The target is the HTH marR-type domain-containing protein from Candidatus Thorarchaeota, and the binder is a nanobody; residues in both chains are numbered sequentially along the sequences shown.

Target sequence: MAFQLPGSALVVLRSLARSGPMSPKEITSTTKLPPRTVSSAIKRLSRLRLLRRVPDLQDMRKCLYGPNLEVAKEMVTKYGSDSMVAVQLSLILAVR

Starting nanobody, the first reference: QVQLQESGGGLVQAGGSLRLSCAASGRTFRIAAMGWFRQAPGKEREFVATIYAGFPFTYYTDSVKGRFTISRDNAKNTVYLQMNSLKPDDTAVYYCAAAFDLGSDPRDREPKVYWGQGTQVTVSS

Structure prediction before any mutation:
């Protein structure tokens, strides 16, 4: 089976690329995914280094997650532009 | 380490405009967000606006929405705060802040947020 992101991880990553950095609660609210699904997606994306964490300047007790676009570009190169994961990530990189 | 230098403050009449600048130097590759805070005499420092690296996403406190605009010049590692329709209640010392990418290592003891020295904005009625 060719390497690819799970659908829920892709939904989360796309939401972050479109809407900007969000807390897990905001990701849950925005994607309408179950909270445990969001938590699992964040863990998966973090292990792949596809997320970055940043303090929330509006509430510095919280952290926000945003996409790590440099790692996404590296993965497209690593797996080749015609691989399944590269296609998924290329669509994320095109979101503006 | 990151150093932040604010400029552009001053005295202006109500209804006027000012543009603040904040130039970052040092380990700027670590900066994931920059923003502006302000502190009026006798009050706590409050959030004004933030902008995130790599994206055109901006956020504002409610009292400045529609009047203030934060923007960034990535080539100069500089953020700006355009302040229009200024009111006496906007009088404060304005501080630039930069938040680092937290990374994955919880033992990293570098400060998570860096602050500038502040620039005074005074709005006369």
């Amino acid at each position: 089976m060719a390497f690819q992101l799970p659908g829920s991880a892709l939904v989360v990553l796309r939401s972050l690329a479109r809407s900007g950095p969000m807390s897990p609660k905001e990701i849950t609210s925005t994607t309408k995914l179950p909270p445990r699904t969001v938590s699992s997606a964040i863990k998966r994306l973090s292990r792949l280094r596809l997320l970055r964490r940043v303090p929330d300047l509006q509430d510095m007790r919280k952290c926000l997650y945003g996409p790590n676009l440099e790692v996404a570009k590296e993965m497209v190169t690593k797996y080749g532009s015609d691989s399944m994961v590269a296609v998924q990530l290329s669509l994320i990189l095109a979101v503006r | 380490q990151v150093q932040l230098q604010e400029s552009g403050g001053g005295l202006v009449q109500a209804g006027g405009s000012l543009r603040l600048s904040c130039a970052a130097s040092g380990r700027t590759f670590r900066i994931a967000a920059m923003g502006w805070f302000r502190q009026a005499p006798g009050k706590e420092r409050e959030f004004v606006a933030t902008i995130y690296a790599g994206f055109p996403f901006t956020y504002y406190t409610d009292s400045v929405k529609g009047r203030f605009t934060i923007s960034r010049d990535n080539a100069k590692n500089t953020v700006y705060l355009q302040m229009n329709s200024l009111k006496p209640d906007d009088t404060a010392v304005y501080y630039c802040a930069a938040a680092f990418d937290l990374g994955s290592d919880p033992r990293d003891r570098e400060p998570k947020v860096y602050w500038g020295q502040g620039t005074q904005v005074t709005v006369s009625s």

Every structure and every judgement of binding on this page comes from computation, not from an experiment.

The first candidate carries Gly35Asp in CDR1 with Phe55Tyr and Tyr59Trp in CDR2. It is expected to be a much weaker binder, so the reference is unchanged. In the reference, Gly35 only grazes the target's Leu57, Phe55 rests against Pro67 and Leu69, and the Tyr59 side chain hydrogen-bonds to the backbone of Ser19. With all three mutations, the model no longer settles on a reliable placement, so the new contacts cannot be read. Asp35 probably contributes, since it puts a negative charge near nonpolar Leu57, but the three effects are not separated.

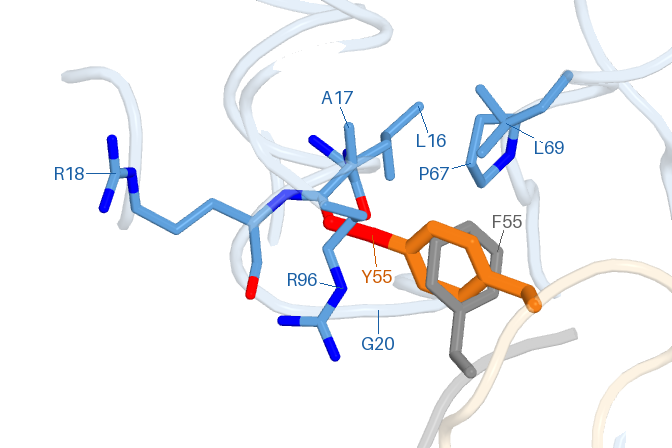
Close-up of Phe55Tyr, with the old side chain in gray, the new one in orange and target residues including Pro67, Leu69 and Arg96 in blue. Only one of the repeated predictions is pictured each time, with dashes for its possible hydrogen bonds; the description keeps to bonds found in a majority of the models.

The next candidate combines three CDR2 mutations, Pro56Tyr, Phe57Tyr and Tyr59His. The predicted binding is essentially level with the reference, which stays in place. Phe57 lies against Arg18, Ser19, Gly20 and Pro21 of the target. Tyr57 keeps most of that surface and adds a side-chain hydrogen bond to the backbone of Ala17. Tyr56 makes only passing contact with Arg96, where Pro56 has no lasting partner. His59, however, loses the bond to Ser19 and merely brushes Gln58, and the binder's Ala99 lets go of Leu57. The polar gain at 57 and the loss at 59 may roughly cancel.

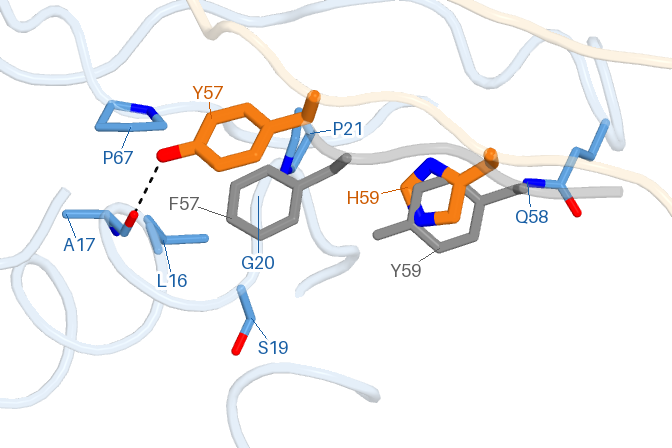
Close-up of Phe57Tyr and Tyr59His, with target residues including Ala17, Ser19, Pro21 and Gln58.

Another candidate keeps Tyr59 and brings together Ala33Leu in CDR1 with Pro56Tyr and Phe57Tyr in CDR2. The modelled interface improves plainly, and all three mutations are carried into the new reference. Ala33 only skims Val54 and Leu57 of the target, whereas Leu33 sits firmly against both. Tyr57 again bonds to the backbone of Ala17 and now also touches Pro67, while Tyr56 lies against Arg96. The unchanged Tyr52 gains Gly66 and Pro67. Some contacts disappear: Ala32 with Val54, and Thr50 and Ala99 with Leu57. The larger nonpolar side chain at 33 likely helps, though the candidate does not isolate it from the two tyrosines.

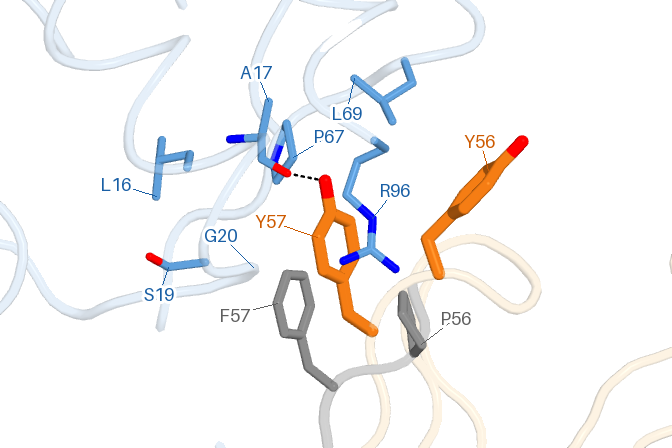
Close-up of Phe57Tyr and Pro56Tyr, with target residues including Ala17, Gly20, Pro67 and Arg96.

Tyr52Arg in CDR2 is next tried with Leu102Gly and Lys112Pro in CDR3. A large predicted loss follows, and none of the three is kept. Tyr52 had been touching Pro21, Val54, Gly66 and Pro67 and hydrogen-bonding to the backbone of the last two. Arg52 instead forms a salt bridge with the target's Glu26, in a different overall pose. Leu102 had covered Arg53, Val54 and Pro55; Gly102 has no side chain to do so, which probably costs nonpolar contact. Pro112 does press more firmly on Pro55 than Lys112 did, without rescuing the candidate.

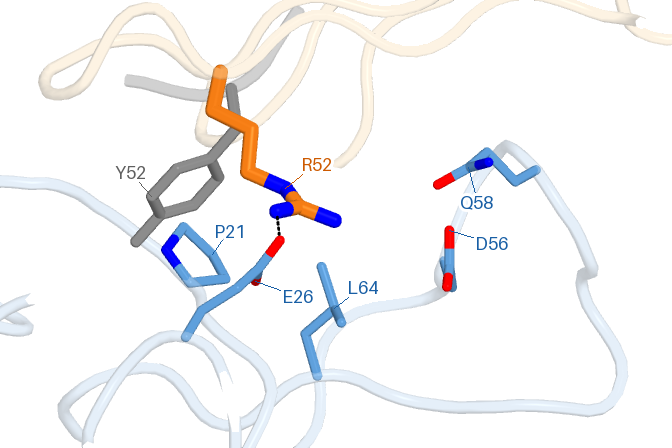
Close-up of Tyr52Arg, the old binder laid onto the new pose, with target residues including Pro21, Glu26 and Leu64.

A candidate with Arg30Leu in CDR1, Tyr52His in CDR2 and Gly103Val in CDR3 is also expected to be a far weaker binder, and the reference remains. Arg30 has no lasting target contact to lose. Tyr52 has its broad patch around Pro21, Val54, Gly66 and Pro67, and Gly103 offers a backbone hydrogen bond to Arg53. No dependable pose emerges for the triple mutant. His52 is smaller than tyrosine and may cover that patch less well, but the shares of the three mutations remain unknown.

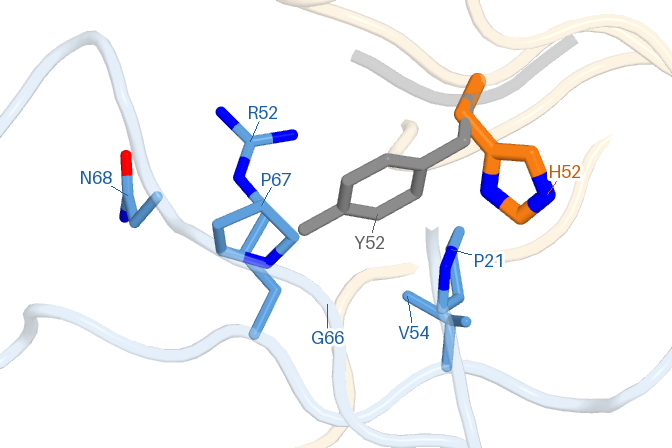
Close-up of Tyr52His, with target residues including Pro21, Val54, Gly66 and Pro67.

Gly35Arg, in CDR1, is tested alone. The modelled interface deteriorates severely, and Gly35 is retained. Glycine here has only slight contact with the target's Leu57, yet replacing it leaves the model without a trustworthy pose. Because nothing else changes, the predicted loss belongs to this mutation. A long, charged side chain is probably poorly suited to the nonpolar surroundings of Leu57.

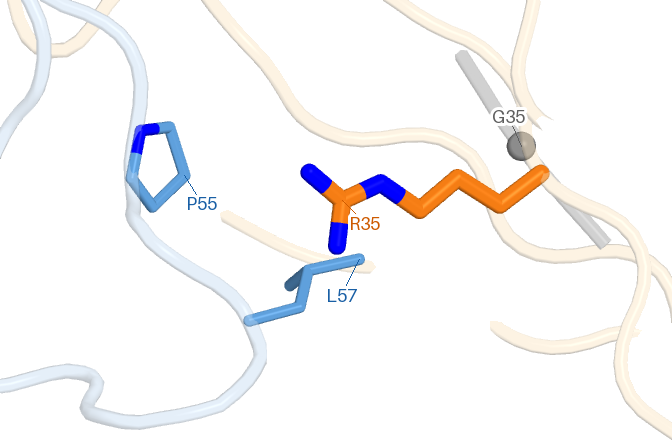
Close-up of Gly35Arg, with target residues Pro55 and Leu57.

Tyr59Gln in CDR2 then joins two CDR3 mutations, Gly103Pro and Val113Pro. The candidate is predicted to bind much less well than the reference, which holds. Gln59 gives up the bond to the backbone of Ser19 and the contact with Pro21, and only skirts Asp56 and Gln58. Pro103 keeps its backbone hydrogen bond to Arg53, and Pro113 touches Met60 more firmly than Val113 did. The pose nevertheless shifts: Leu33 leaves Val54, Phe37 leaves Met60 and Tyr52 leaves Gly66. Losing Tyr59 may contribute, although His59 earlier lost the same bond without an overall predicted penalty.

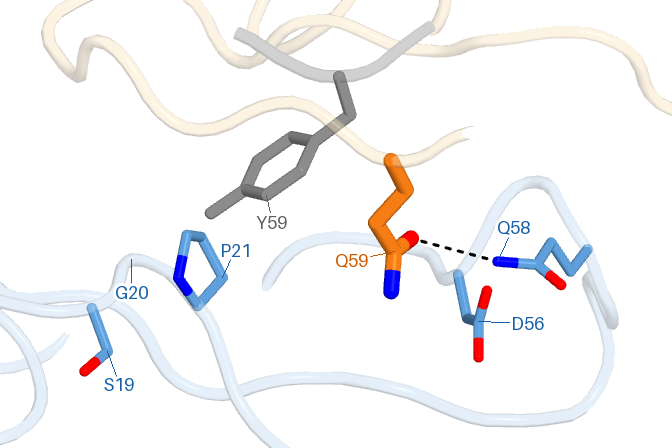
Close-up of Tyr59Gln, with target residues including Ser19, Pro21, Asp56 and Gln58.

A single CDR2 mutation follows, Phe55Gly. It brings a plain predicted gain, and Gly55 enters the reference. In the starting design Phe55 touched Pro67 and Leu69, but in the reference that includes Leu33, Tyr56 and Tyr57 it has no lasting target contact. Gly55 has none either. Elsewhere, Tyr52 gains a side-chain hydrogen bond to the target's Arg52. Removing a large nonpolar ring that has no partner is a likely reason for the improvement.

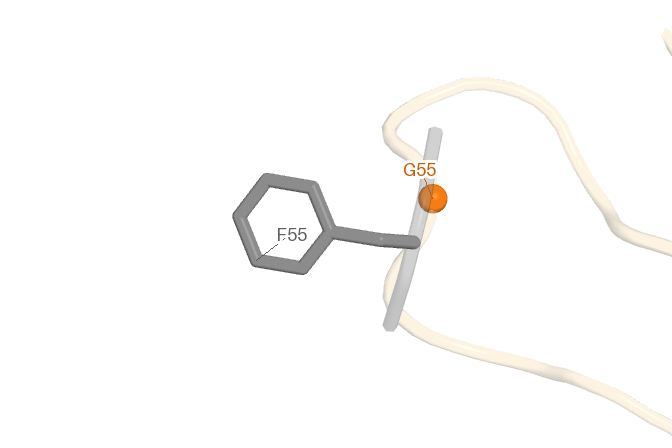
Close-up of Phe55Gly, with no target residue close enough to be drawn.

Tyr59Phe in CDR2 is combined with Asp101Asn and Gly103Lys in CDR3. The result is expected to be a much weaker binder, and all three are dropped. Phe59 still touches Pro21 but, lacking the hydroxyl, loses the bond to Ser19. Asn101 stays against Arg52 without bonding to the backbone of Arg53 as Asp101 did, while Lys103 makes a backbone hydrogen bond to Arg53. Tyr52 also loses its bonds to Arg52 and to the backbone of Gly66. Together the CDR3 mutations remove a negative charge and add a positive one beside two target arginines, which probably hurts.

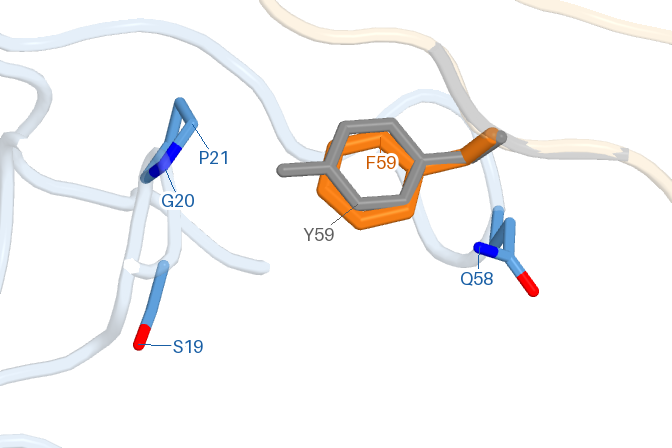
Close-up of Tyr59Phe, with target residues Ser19, Gly20, Pro21 and Gln58.

Tyr56Phe in CDR2 comes with Phe100His and Val113Asp in CDR3. Here the modelled interface collapses, and the reference is unaltered. Tyr56 has only light contact with Arg96, Phe100 similarly grazes Arg53 and Pro55, and Val113 rests on Met60. The candidate yields no convincing pose. Asp113 is a plausible contributor, because it swaps a nonpolar side chain for a charged one beside nonpolar Met60, but the other two mutations cannot be ruled out.

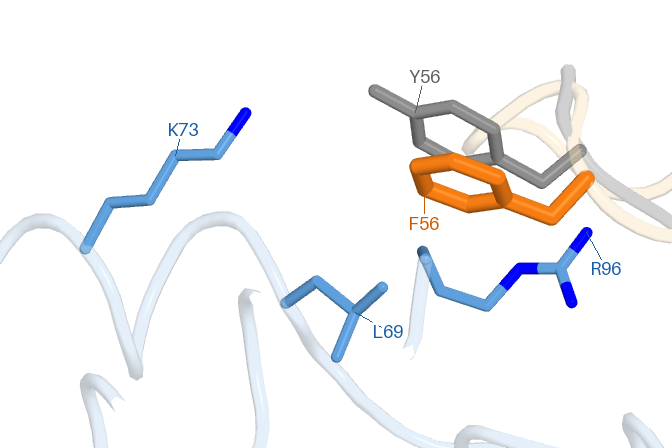
Close-up of Tyr56Phe, the variant laid onto the earlier design's pose, with target residues Leu69, Lys73 and Arg96.

Ala32Leu in CDR1, Ala53Trp in CDR2 and Phe100Val in CDR3 make up another candidate. It is predicted to bind less well, a plain loss rather than a drastic one, and the reference stands. Leu32 settles onto Arg52 and Val54, which Ala32 only skimmed, and Val100 keeps slight contacts around Arg53 and Pro55. Asp101 even gains a salt bridge with Arg52. Trp53, though, has no lasting target contact, and neighbouring Tyr52 loses its bonds to Arg52 and to the backbone of Gly66. The bulky tryptophan may disturb Tyr52, though the combination leaves this unproven.

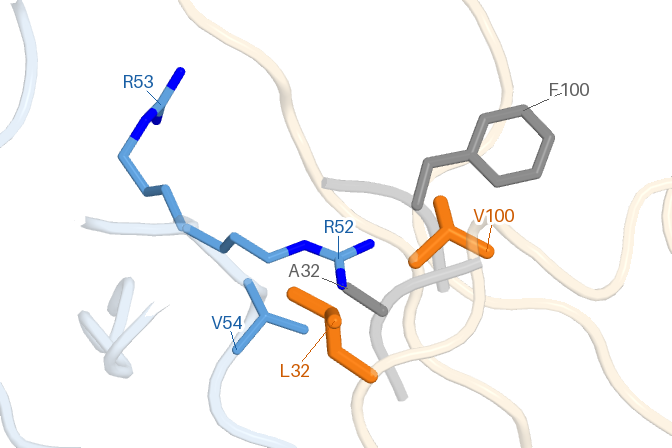
Close-up of Ala32Leu and Phe100Val, with target residues Arg52, Arg53 and Val54.

Ala99Gly, in CDR3, is examined by itself. The predicted change is negligible, and Ala99 stays in the reference for now. Gly99 reduces the contact with the target's Pro55 to a light touch, as expected from a smaller residue. Around it, Asp101 exchanges its hydrogen bond to the backbone of Arg53 for a salt bridge with Arg52, and Val113 reaches Leu57. These small gains and losses may balance.

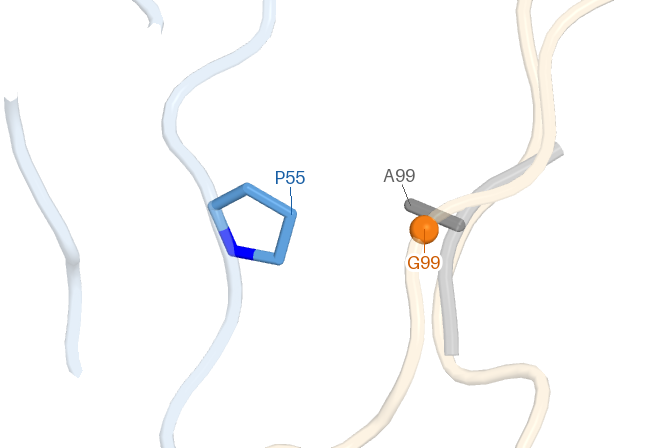
Close-up of Ala99Gly, with target residue Pro55.

The same Ala99Gly returns with Thr50Ser in CDR2 and Lys112Gly in CDR3. This candidate is expected to be a stronger binder by a plain margin, and all three mutations pass into the reference. Ser50 touches Leu57 as lightly as Thr50 did, and Gly112 grazes Pro55 much as Lys112 did. Val113 again gains Leu57, while Asp101 loses its bond to the backbone of Arg53. Since Ala99Gly alone changes little, the benefit probably needs Ser50, Gly112 or the combination. The contacts do not show which.

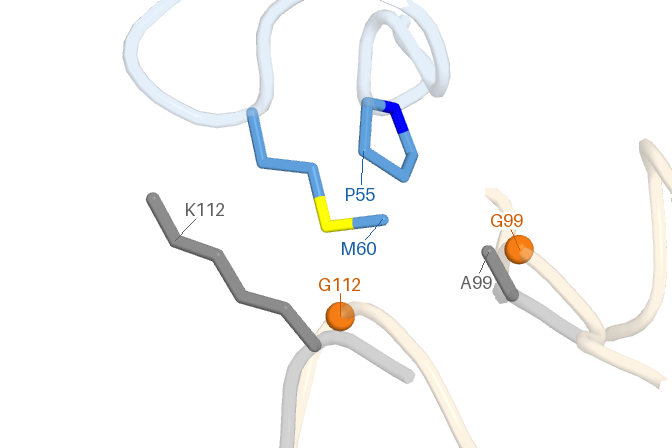
Close-up of Ala99Gly and Lys112Gly, with target residues Pro55 and Met60.

Ser50Thr, which restores the starting residue, is tried with Gly54Lys, also in CDR2, and Asp101Pro in CDR3. A severe predicted loss results, and the reference keeps Ser50, Gly54 and Asp101. Thr50 still brushes Leu57, and Lys54 stays as marginal to Glu70 as Gly54 was, despite the opposite charges. Pro101 remains against Arg52, while Leu102 loses Val54. Removing the negative charge of Asp101 next to Arg52 is a likely cost, but these modest contact changes do not fully account for so large a drop.

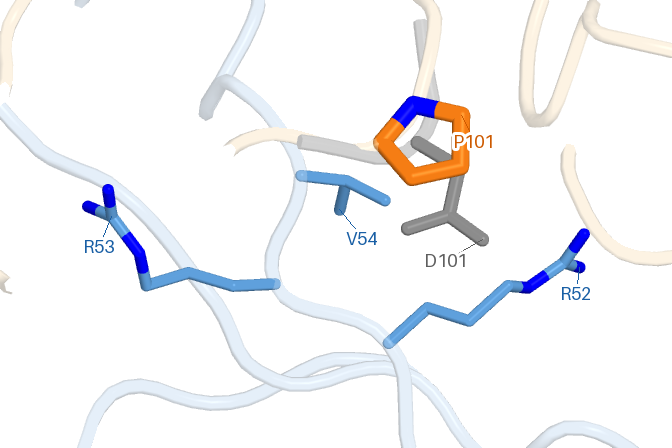
Close-up of Asp101Pro, with target residues Arg52, Arg53 and Val54.

Leu33Lys in CDR1 accompanies Tyr52Lys and Tyr57Val in CDR2. The candidate is predicted to be a far poorer binder, and nothing is carried forward. All three positions matter in the reference model: Leu33 covers Val54 and Leu57, Tyr52 spans Pro21, Gly66 and Pro67 with several hydrogen bonds, and Tyr57 lies along Ala17 to Pro21 while bonding to the backbone of Ala17. The mutant finds no credible pose. Lys33 probably suits its nonpolar neighbours badly, but the damage cannot be divided among the mutations.

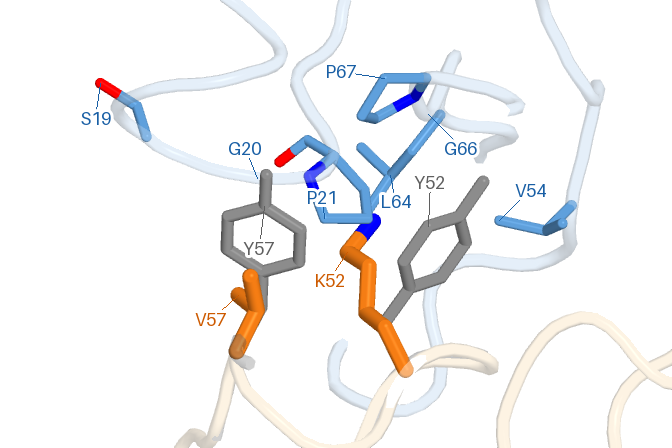
Close-up of Tyr52Lys and Tyr57Val, the variant laid onto the earlier design's pose, with target residues including Ser19, Pro21, Gly66 and Pro67.

Ser50Arg in CDR2 meets Asp101Glu and Gly112Met in CDR3. Again the modelled interface deteriorates sharply, leaving the reference as it was. Some local contacts actually grow: Glu101 forms a salt bridge with Arg52, Met112 rests on Pro55 and Leu102 reaches Cys63. Against that, Phe47 loses Leu57 and Tyr52 loses its bond to Arg52. Arg50 has only fleeting contacts, including Leu57 and Gln58. A large charged residue near Leu57 may be unfavorable, though the combination hides its exact share.

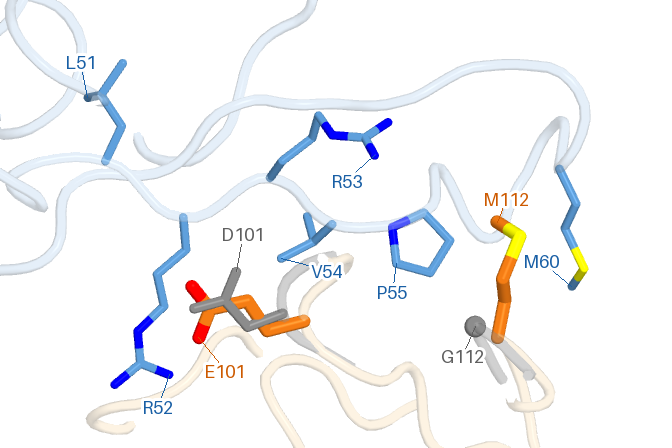
Close-up of Asp101Glu and Gly112Met, with target residues including Arg52, Val54, Pro55 and Met60.

Two CDR2 mutations, Tyr52Phe and Tyr57Arg, appear with Leu102Gln in CDR3. They give a much weaker predicted binder, and the reference persists. Phe52 touches Pro21 and Leu64 but has no hydroxyl, so the hydrogen bonds of Tyr52 vanish, a probable part of the loss. Arg57 bonds to the backbone of Ser19 and Pro21 instead of Ala17. Gln102 retains the backbone pairing with Arg53 and adds a hydrogen bond to it, but gives up the nonpolar contacts with Val54 and Pro55. The pose shifts, and new contacts from Ala32 and Tyr59 do not compensate.

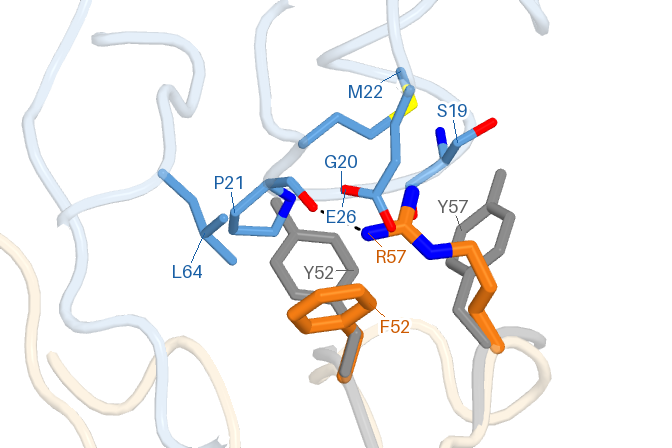
Close-up of Tyr57Arg and Tyr52Phe, the old binder laid onto the new pose, with target residues including Ser19, Pro21, Glu26 and Leu64.

Tyr56Asp in CDR2 is paired with Phe100Val and Gly112Tyr in CDR3. The expected binding falls steeply, and the three mutations are set aside. In the reference these positions make only light contacts: Tyr56 with Arg96, Phe100 with Arg53, Val54 and Pro55, and Gly112 with Pro55. The candidate has no reliable pose, even though Asp56 might have been expected to suit the positive charge of Arg96. The contacts do not explain which mutation is most damaging.

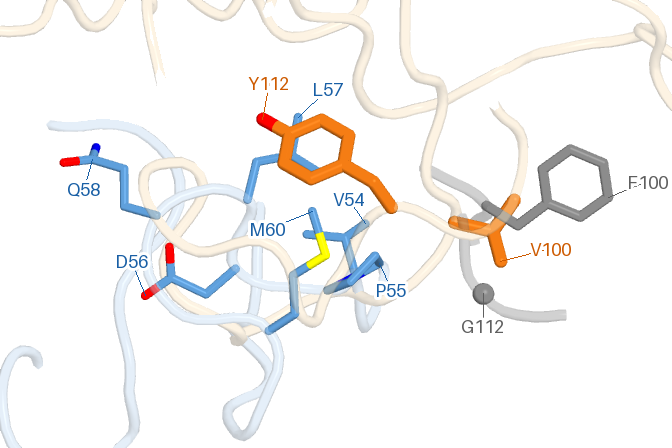
Close-up of Phe100Val and Gly112Tyr, the variant laid onto the earlier design's pose, with target residues including Val54, Pro55, Leu57 and Met60.

The best design is therefore the reference carrying Ala33Leu, Thr50Ser, Phe55Gly, Pro56Tyr, Phe57Tyr, Ala99Gly and Lys112Gly. It is expected to be a much stronger binder than the starting nanobody.

Final nanobody: QVQLQESGGGLVQAGGSLRLSCAASGRTFRIALMGWFRQAPGKEREFVASIYAGGYYTYYTDSVKGRFTISRDNAKNTVYLQMNSLKPDDTAVYYCAAGFDLGSDPRDREPGVYWGQGTQVTVSS

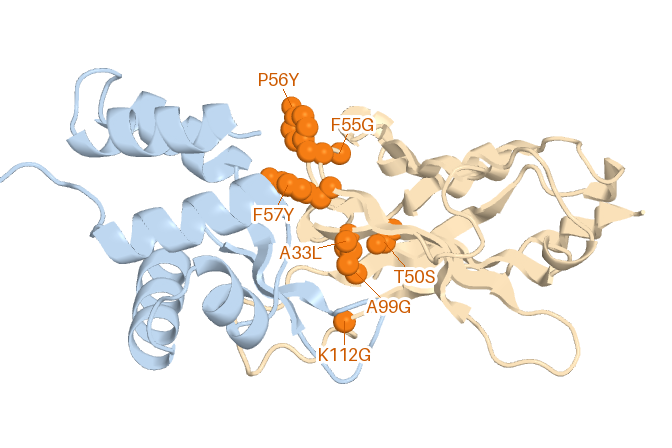
The whole final complex, with the target in pale blue, the binder in pale orange and the side chains that differ from the start as orange spheres.

For this target, the predictions favor a binder that combines nonpolar cover with well-placed polar groups. Binder position 33 favors a medium-sized nonpolar side chain such as leucine against Val54 and Leu57. Framework residues Phe37, Phe47 and Trp115 help cover Leu57, Gln58 and Met60, but they are never varied, so their individual value is untested. Tyrosine looks best supported at 52 and 57, where it combines an aromatic surface with hydrogen bonds along Ala17 to Pro21 and at Gly66 and Pro67. Tyr59 adds a bond to Ser19, but His59 in one combination suggests that this bond is not always decisive.

In CDR3, Leu102 offers nonpolar cover for Val54 and Pro55 alongside its backbone pairing with Arg53, and Val113 suits Leu57 and Met60. Asp101 fits beside Arg52; asparagine, proline and even glutamate there all appear in much weaker predicted candidates, though always with other mutations.

Small residues are favored where contact is slight. Gly55 is supported by a mutation tested alone, while Ser50 and Gly112 are supported only as part of a combination. Gly35 should be left alone, since arginine by itself is predicted to be very damaging. The predictions also advise against charged side chains facing Val54, Leu57 and Met60, and against trading away Tyr52 for a new salt bridge or a larger count of local contacts elsewhere.